Target, the symmetrical bis(5'-nucleosyl)-tetraphosphatase from Spirochaetota: MDSDVKLLKKYLKNKNRISHSVSTAEYMRSFATFYSIDKNNAYFCGLYHDIGKELSGDEILAYVDTFNNRGIFSIDYLDFKKKYPSLLHGVASAEILISEIGLSDKDIITAICSHTLGARGLSRLSKYTFMMDFCEPLRRHEDSVKVFKILTSDKNFDRAYLMTYHYQLKELLDNYKEICLETVEGYNEAKMISCP

Starting design, an 81-residue minibinder: GSDDDVEFLIIMLQRLLAAVADYLIDIINFTGDPEAKALASSKLDAVIEILEALKELESDGDDDYDYYGYFDYFDDDFDDD

Predicted starting complex, target first:
């Protein structure tokens, strides 16, 4: 077994979460060169983006507090993190990787931190991680299929990025769910880039 | 059970197809032969079509999608088993 998968299994026990993480890693690596993204960085982001997913809310908040003291990622999420700590598992995942293996690449750290909620000003690697978490082949819903087709068949990065926010926001609105301000800012930027 | 067997096969197939896609994209990127490039591109299109079809398996539409992940909708192994 690869030492990277061994670390993943230290934190994730659910087979479906492990399979999602491996699928995300492998497909991010396979299609990375379409977008001039380093295959090893893409694989790493996909493999580890959810390593903190099985943490309790209190555990996530403790990791997030440690991470925020490092000053690497500028988004604090304010009261949103207290209401919905599970949505910050990406930030907790980044802190796990810093503490376990000394992760120092800020682009990878940011990509993992922002993979759930998005944000404005994301790098290409961060946008790619955000989209592939939504559309990797083990996701079996109609919206995932549409984004996957845009990203792989149509080779339209900016439209796939916009449509990921579109489907996420539509689901939130249709189900009367609270929306993170950073997600709205990410959508508005994605719309400006794709449809100026 | 048999549902676990089908899910295992889908996962194994999707991992195989990831490797095939990676290989085909390498050919597309590095071959100097226009016929080999066109053939690899055509085969990649077929791989993507198969992946799209696999994403639609058991698409009876009763899943509650939670795209943010307020609730983990990939946790189907019955943690309360």
């Amino acid at each position: 077994m690869d030492s990277d998968v061994k670390l993943l299994k230290k934190y994730l026990k659910n087979k479906n979460r492990i399979s999602h993480s491996v699928s995300t890693a492998e497909y991010m690596r396979s299609f990375a060169t379409f977008y001039s993204i380093d295959k090893n960085n893409a694989y790493f982001c996909g493999l580890y983006h959810d390593i903190g997913k099985e943490l309790s809310g209190d555990e996530i908040l403790a990791y997030v507090d440690t991470f925020n003291n490092r000053g690497i990622f500028s988004i604090d999420y304010l009261d949103f993190k207290k209401k919905y700590p599970s949505l910050l598992h990406g930030v907790a995942s980044a802190e796990i990787l810093i503490s376990e293996i000394g992760l120092s690449d800020k682009d990878i750290i940011t990509a993992i931190c922002s993979h759930t909620l998005g944000a404005r000003g994301l790098s290409r690697l961060s946008k790619y991680t955000f989209m592939m978490d939504f559309c990797e082949p083990l996701r079996r819903h109609e919206d995932s299929v549409k984004v996957f087709k845009i990203l792989t068949s149509d080779k339209n990065f900016d439209r796939a990025y916009l449509m990921t926010y579109h489907y996420q926001l539509k689901e939130l609105l249709d189900n009367y769910k609270e929306i993170c301000l950073e997600t709205v800012e990410g959508y508005n930027e994605a719309k400006m880039i794709s449809c100026p | 059970g048999s549902d676990d067997d089908v899910e295992f096969l889908i996962i194994m197939l999707q991992r195989l197809l990831a490797a095939v896609a990676d290989y085909l994209i390498d050919i597309i990127n590095f071959t100097g032969d226009p016929e080999a490039k066109a053939l690899a591109s055509s085969k990649l299109d077929a791989v993507i079509e198969i992946l799209e079809a696999l994403k639609e398996l058991e698409s009876d539409g009763d899943d509650d999608y939670d795209y943010y992940g307020y609730f983990d909708y990939f946790d189907d192994d019955f943690d309360d088993d």

The binder lays two helices across a largely hydrophobic patch formed by target Y27, F31, F34, P137, V145 and F148. Around it, target E26, K39 and R140 make salt bridges with helix 1, while the binder's acidic, aromatic tail reaches toward target K53, L87 and L172. All structures and binding outcomes here are predictions, with no measurements behind them. Each step mutates the reference, meaning the best design so far, and is compared with it.

## Step 1: Q14V and D75H

With Q14V and D75H, the design is predicted to bind more weakly, so neither is kept. In helix 1, Q14 hydrogen bonds to the backbone of target P137. Valine's side chain cannot do that, and the binder shifts, losing its salt bridges to target R140 and K39 while gaining one to K15. Tail position 75 has no stable contact either way, making Q14V the likelier cause.

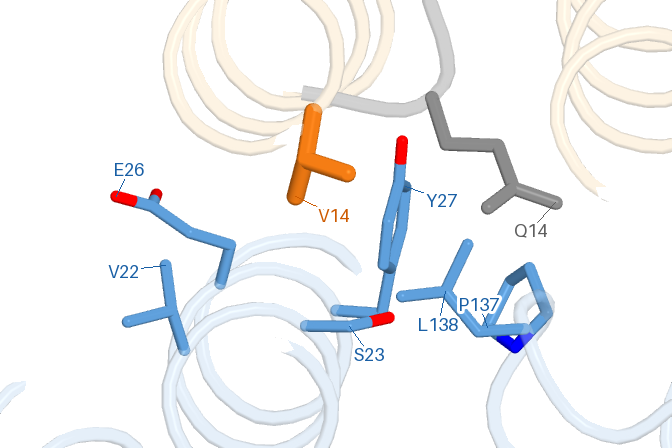
Q14V near target Y27, P137 and L138, with the old side chain gray, the new one orange and target residues blue. These views use one predicted model apiece and draw its polar contacts as dashes; the description keeps to bonds found in a majority of the models.

## Step 2: L44F

L44F brings a large predicted loss. L44, in helix 2, only grazes target F31 and F34, and the variant cannot be placed reliably on the target. A light contact need not mean spare room: the rigid ring may simply not fit.

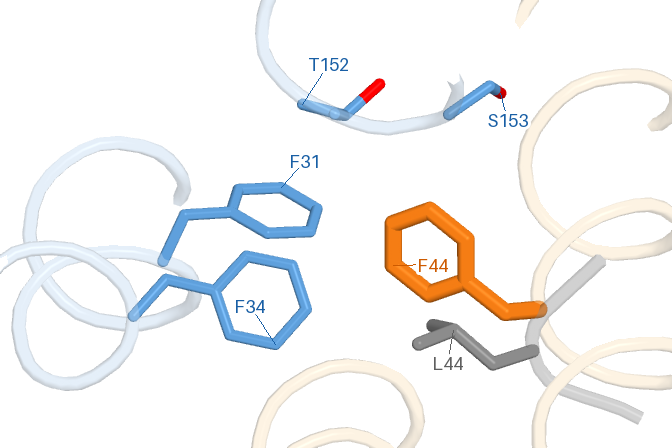
L44F beside target F31, F34, T152 and S153.

## Step 3: I48S

Computed binding goes down sharply with I48S. In helix 2, I48 rests against target F31 and T152, whereas the serine variant has no well-defined binding mode. A small hydroxyl side chain probably leaves the F31 ring poorly covered.

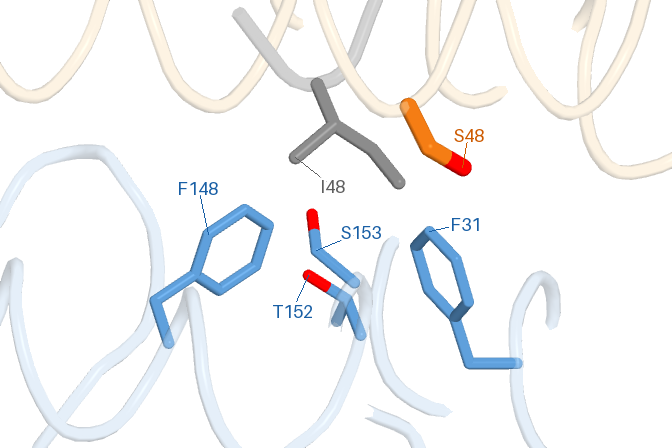
I48S among target F31, F148, T152 and S153.

## Step 4: A18R and K55H

Together, A18R and K55H are expected to reduce affinity greatly. A18 in helix 1 sits against target E26 and Y27. K55 in helix 2 runs along target P137, V145 and F148 and hydrogen bonds to nearby backbone. No convincing complex emerges. Arginine may be too bulky, or histidine a poor match for lysine's long chain, but the effects cannot be separated.

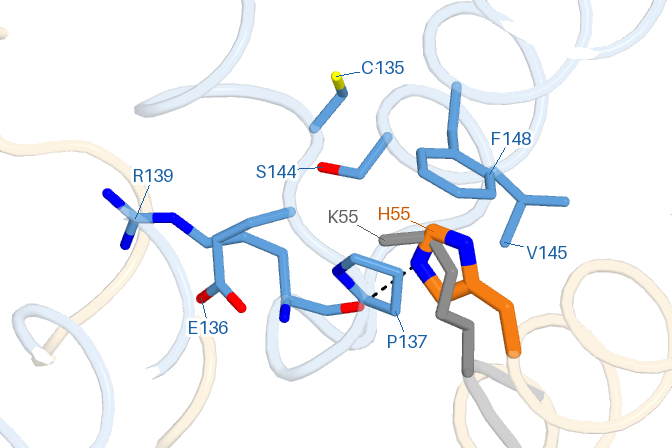
K55H with target P137, S144, V145 and F148.

## Step 5: R15F and I48S

The variant carrying R15F and I48S is expected to be a far weaker binder. R15 in helix 1 touches target V22 and forms a salt bridge with E26, which phenylalanine cannot make. The binder's placement becomes uncertain, but I48S does that alone, so little can be learned about R15F.

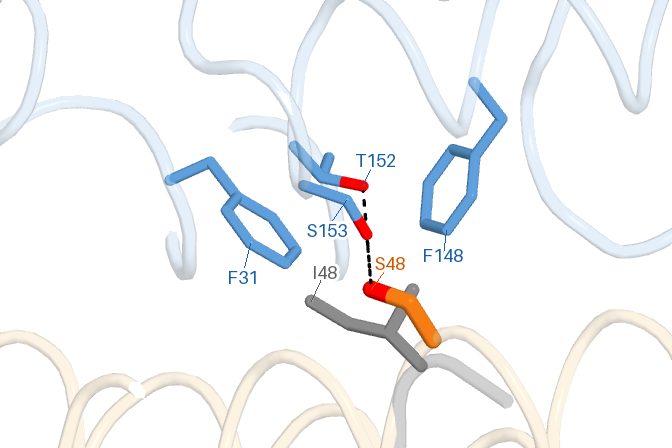
I48S facing target F31, F148, T152 and S153.

## Step 6: R15Y

R15Y is predicted to bind much more weakly. Tyrosine hydrogen bonds to target S19 and lies against V22, S23 and L138, but the bridge to E26 disappears and the binder moves. The charge pair appears to be worth more than these new contacts.

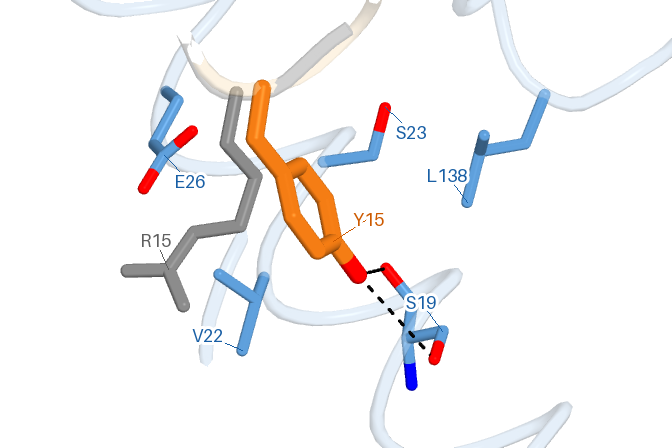
R15Y near target S19, V22, S23, E26 and L138.

## Step 7: Q14E and G69N

Q14E with G69N gives a predicted loss. Glutamate lacks glutamine's amide donor, and the hydrogen bond to the backbone of target P137 vanishes. In the tail, N69 gains hydrogen bonds to target K53 and D133 where glycine made little contact. As in step 1, losing the P137 bond is a plausible cause, though neither step isolates it.

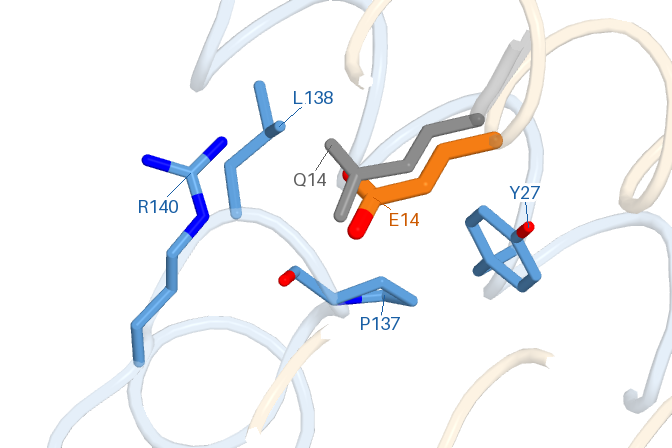
Q14E beside target Y27, P137, L138 and R140.

## Step 8: I48Y and F74Y

Computed binding falls steeply with I48Y and F74Y, and no reliable arrangement is found. F74 in the tail has no persistent partner, so suspicion falls on I48 and its packing against target F31 and T152. If serine is too small there, tyrosine may be too large.

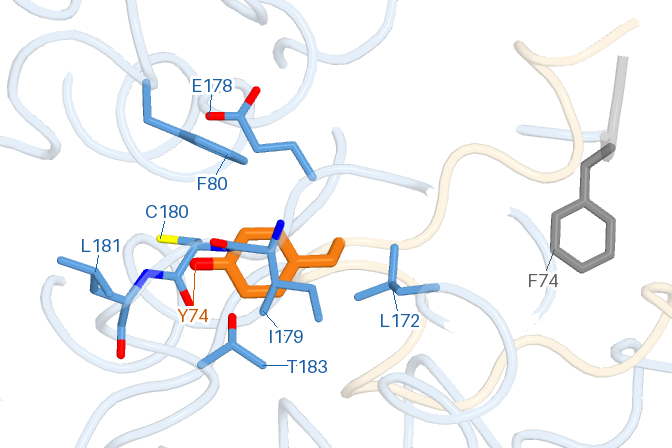
F74Y, with the variant overlaid on the reference pose, near target F80, L172, C180 and T183.

## Step 9: L17A and G69S

Combining L17A and G69S produces a large predicted loss. L17 in helix 1 only brushes target Y27, as G69 does target K53, S86 and L87, so the contacts do not explain why the variant lacks a clear placement. Leucine might support the binder's own fold, or glycine might let the tail bend.

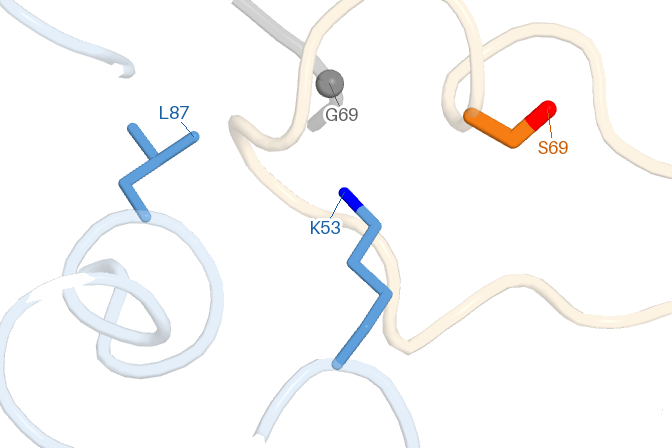
G69S, with the variant overlaid on the reference pose, beside target K53 and L87.

## Step 10: I25L and Y70I

I25L plus Y70I is expected to reduce affinity markedly. I25 in helix 1 meets target F31 and F34, while Y70 in the tail contacts target L87 and L172 and hydrogen bonds to the backbone of E178. The new complex is too uncertain to read. Leucine's different branching or the missing tyrosine could each be responsible.

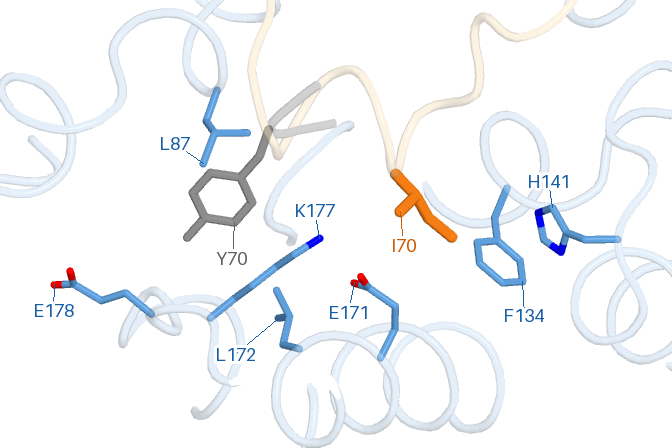
Y70I, with the variant overlaid on the reference pose, near target L87, L172, K177 and E178.

## Step 11: A18F and D22Q

With A18F and D22Q, the design is predicted to bind far more weakly. Both lie in helix 1, A18 against target E26 and Y27, and D22 paired with target K39. The variant settles into no trustworthy pose. Crowding at position 18 would fit step 4 too, although removing the D22 charge may also cost binding.

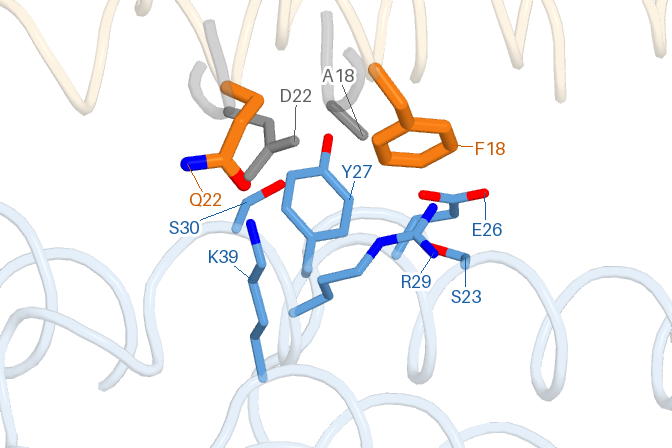
A18F and D22Q opposite target E26, Y27, S30 and K39.

## Step 12: D76S

D76S leaves computed binding about the same, and the starting design remains the reference. Neither residue holds on to the target from this tail position. The pose shifts, bringing binder Y73 onto target L117, L172 and T183 while binder A21 and Y65 lose contacts, with no evident net benefit.

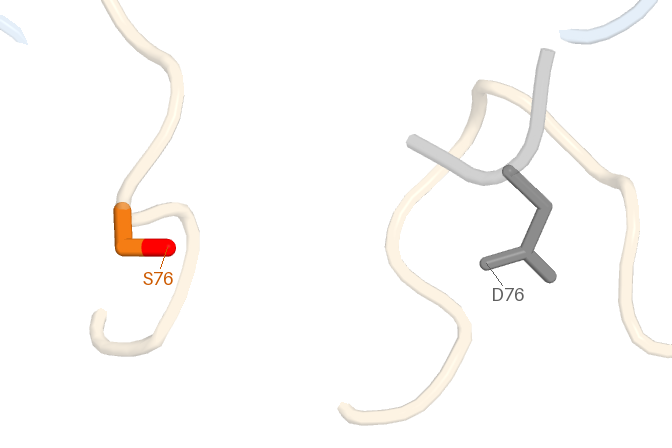
D76S, with the old binder overlaid on the new pose and no target residue close enough to draw.

## Step 13: Y68V

Predicted affinity is essentially unchanged by Y68V, which is not kept. Y68 looks like an anchor, contacting target L87, L117, Q168 and L172 and hydrogen bonding to C180 and T183. Yet valine simply lies against target F134 and R139 instead. This part of the tail seems able to trade one set of contacts for another.

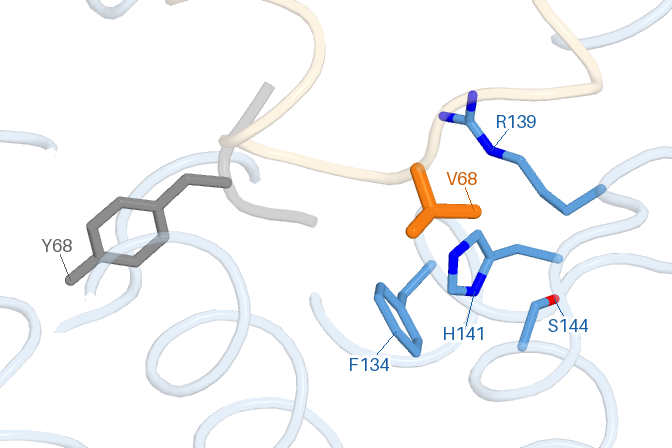
Y68V, with the old binder overlaid on the new pose, near target F134, R139 and H141.

## Step 14: E7Q and I11R

A large predicted loss follows E7Q and I11R, both in helix 1. Glutamine gives up the salt bridge to target R140. R11 reaches target N16 and L138, where isoleucine made only glancing contact, but the binder shifts and its Q14, R15 and L51 each lose some packing. Both mutations make this region more positive, which may be unfavorable near target R140.

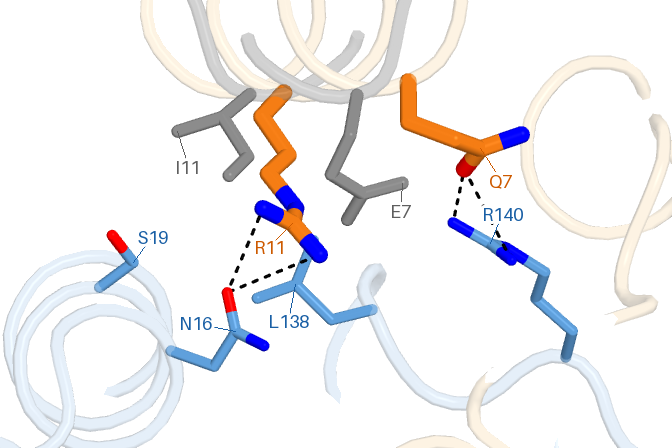
E7Q and I11R with target N16, S19, L138 and R140.

## Step 15: K55M

K55M is predicted to bind more tightly and becomes the reference. Methionine keeps the packing on target P137, S144, V145 and F148, while shedding lysine's hydrogen bonds to S144 and the backbone of C135, E136 and R139. Those bonds may not repay the cost of taking a charge out of water. Methionine offers a similarly long, flexible chain without the charge, a shape that histidine in step 4 lacks. The pose also shifts, and binder E52 gains a hydrogen bond to target S153.

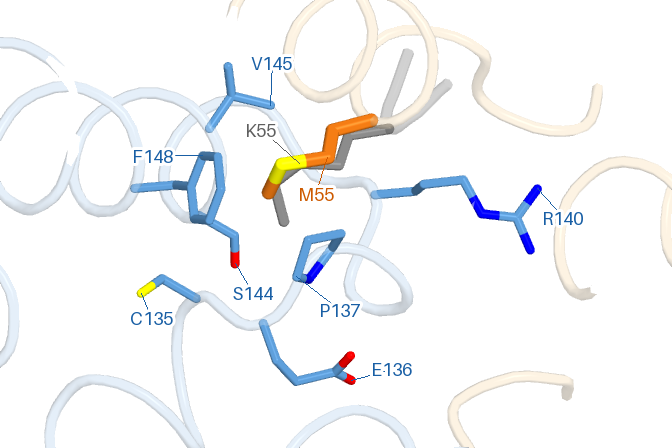
K55M among target P137, S144, V145 and F148.

## Step 16: I25V and N29V

Computed binding goes up with I25V and N29V, and both join K55M in the reference. In helix 1, V25 still covers target F31 and F34, while V29 trades asparagine's hydrogen bond to target T33 for packing on T33 and F34. Nearby, binder D22 gains a salt bridge to target R29, binder D26 hydrogen bonds to T33, and binder I28 meets F34, although the S153 bond is lost. The helix end probably seats more snugly, but neither mutation can be credited alone.

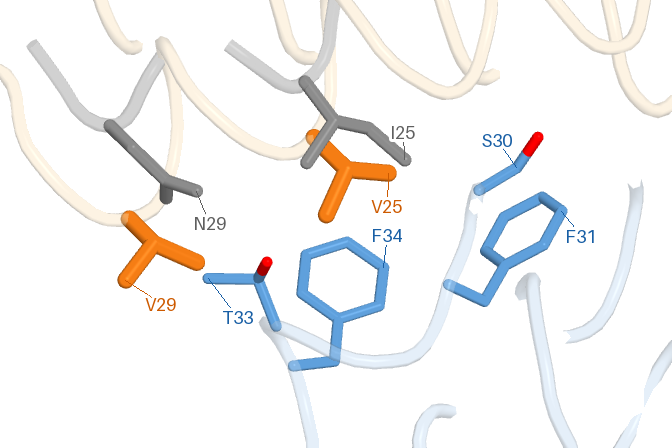
I25V and N29V against target S30, F31, T33 and F34.

## Step 17: F78R

F78R makes no appreciable difference to predicted binding and is not carried forward. Neither side chain engages the target consistently from this far along the tail. Binder Y70 picks up a contact with target F134, to no apparent effect.

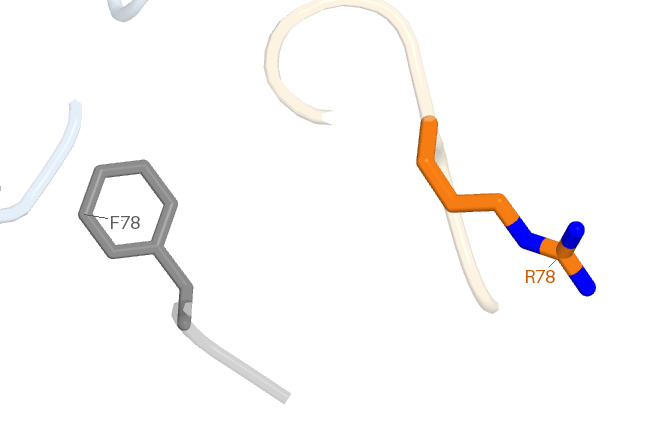
F78R, with the old binder overlaid on the new pose and no target residue near enough to show.

## The final design

The best design carries I25V, N29V and K55M, and is predicted to bind far more tightly than the start: GSDDDVEFLIIMLQRLLAAVADYLVDIIVFTGDPEAKALASSKLDAVIEILEALMELESDGDDDYDYYGYFDYFDDDFDDD

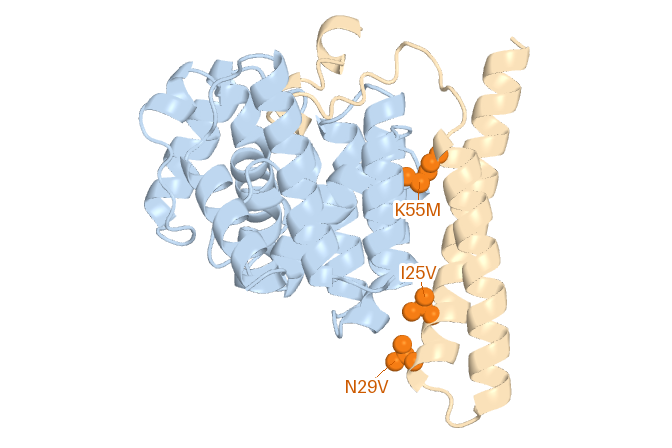
The final complex, with the target pale blue, the binder pale orange and the side chains of I25V, N29V and K55M as orange spheres.

## What this target wants

The predictions favor two helices presenting well-fitted aliphatic side chains to the target's aromatic patch. In the confidently modelled final interface, binder V25, I28, V29, L44 and I48 cover target F31 and F34, while binder L51 and M55 cover target P137 and F148. Position 55 does best with a flexible, uncharged chain, and the valines at 25 and 29 are supported as a pair.

Around that core, the predictions favor keeping the polar partners: binder E7 with target R140, binder R15 with target E26, and binder D22 and D26 with target K39. Binder position 14 appears to need a hydrogen bond donor for the backbone of target P137.

The clearest things to avoid are serine at 48, phenylalanine at 44 and tyrosine at 15. Bulk at 18 or 48 and added positive charge around 7 and 11 also look unfavorable, though that evidence comes from paired mutations. The tail's contacts rearrange readily, and single mutations at 68, 76 and 78 leave computed binding about level, so the helices are the firmer basis for design.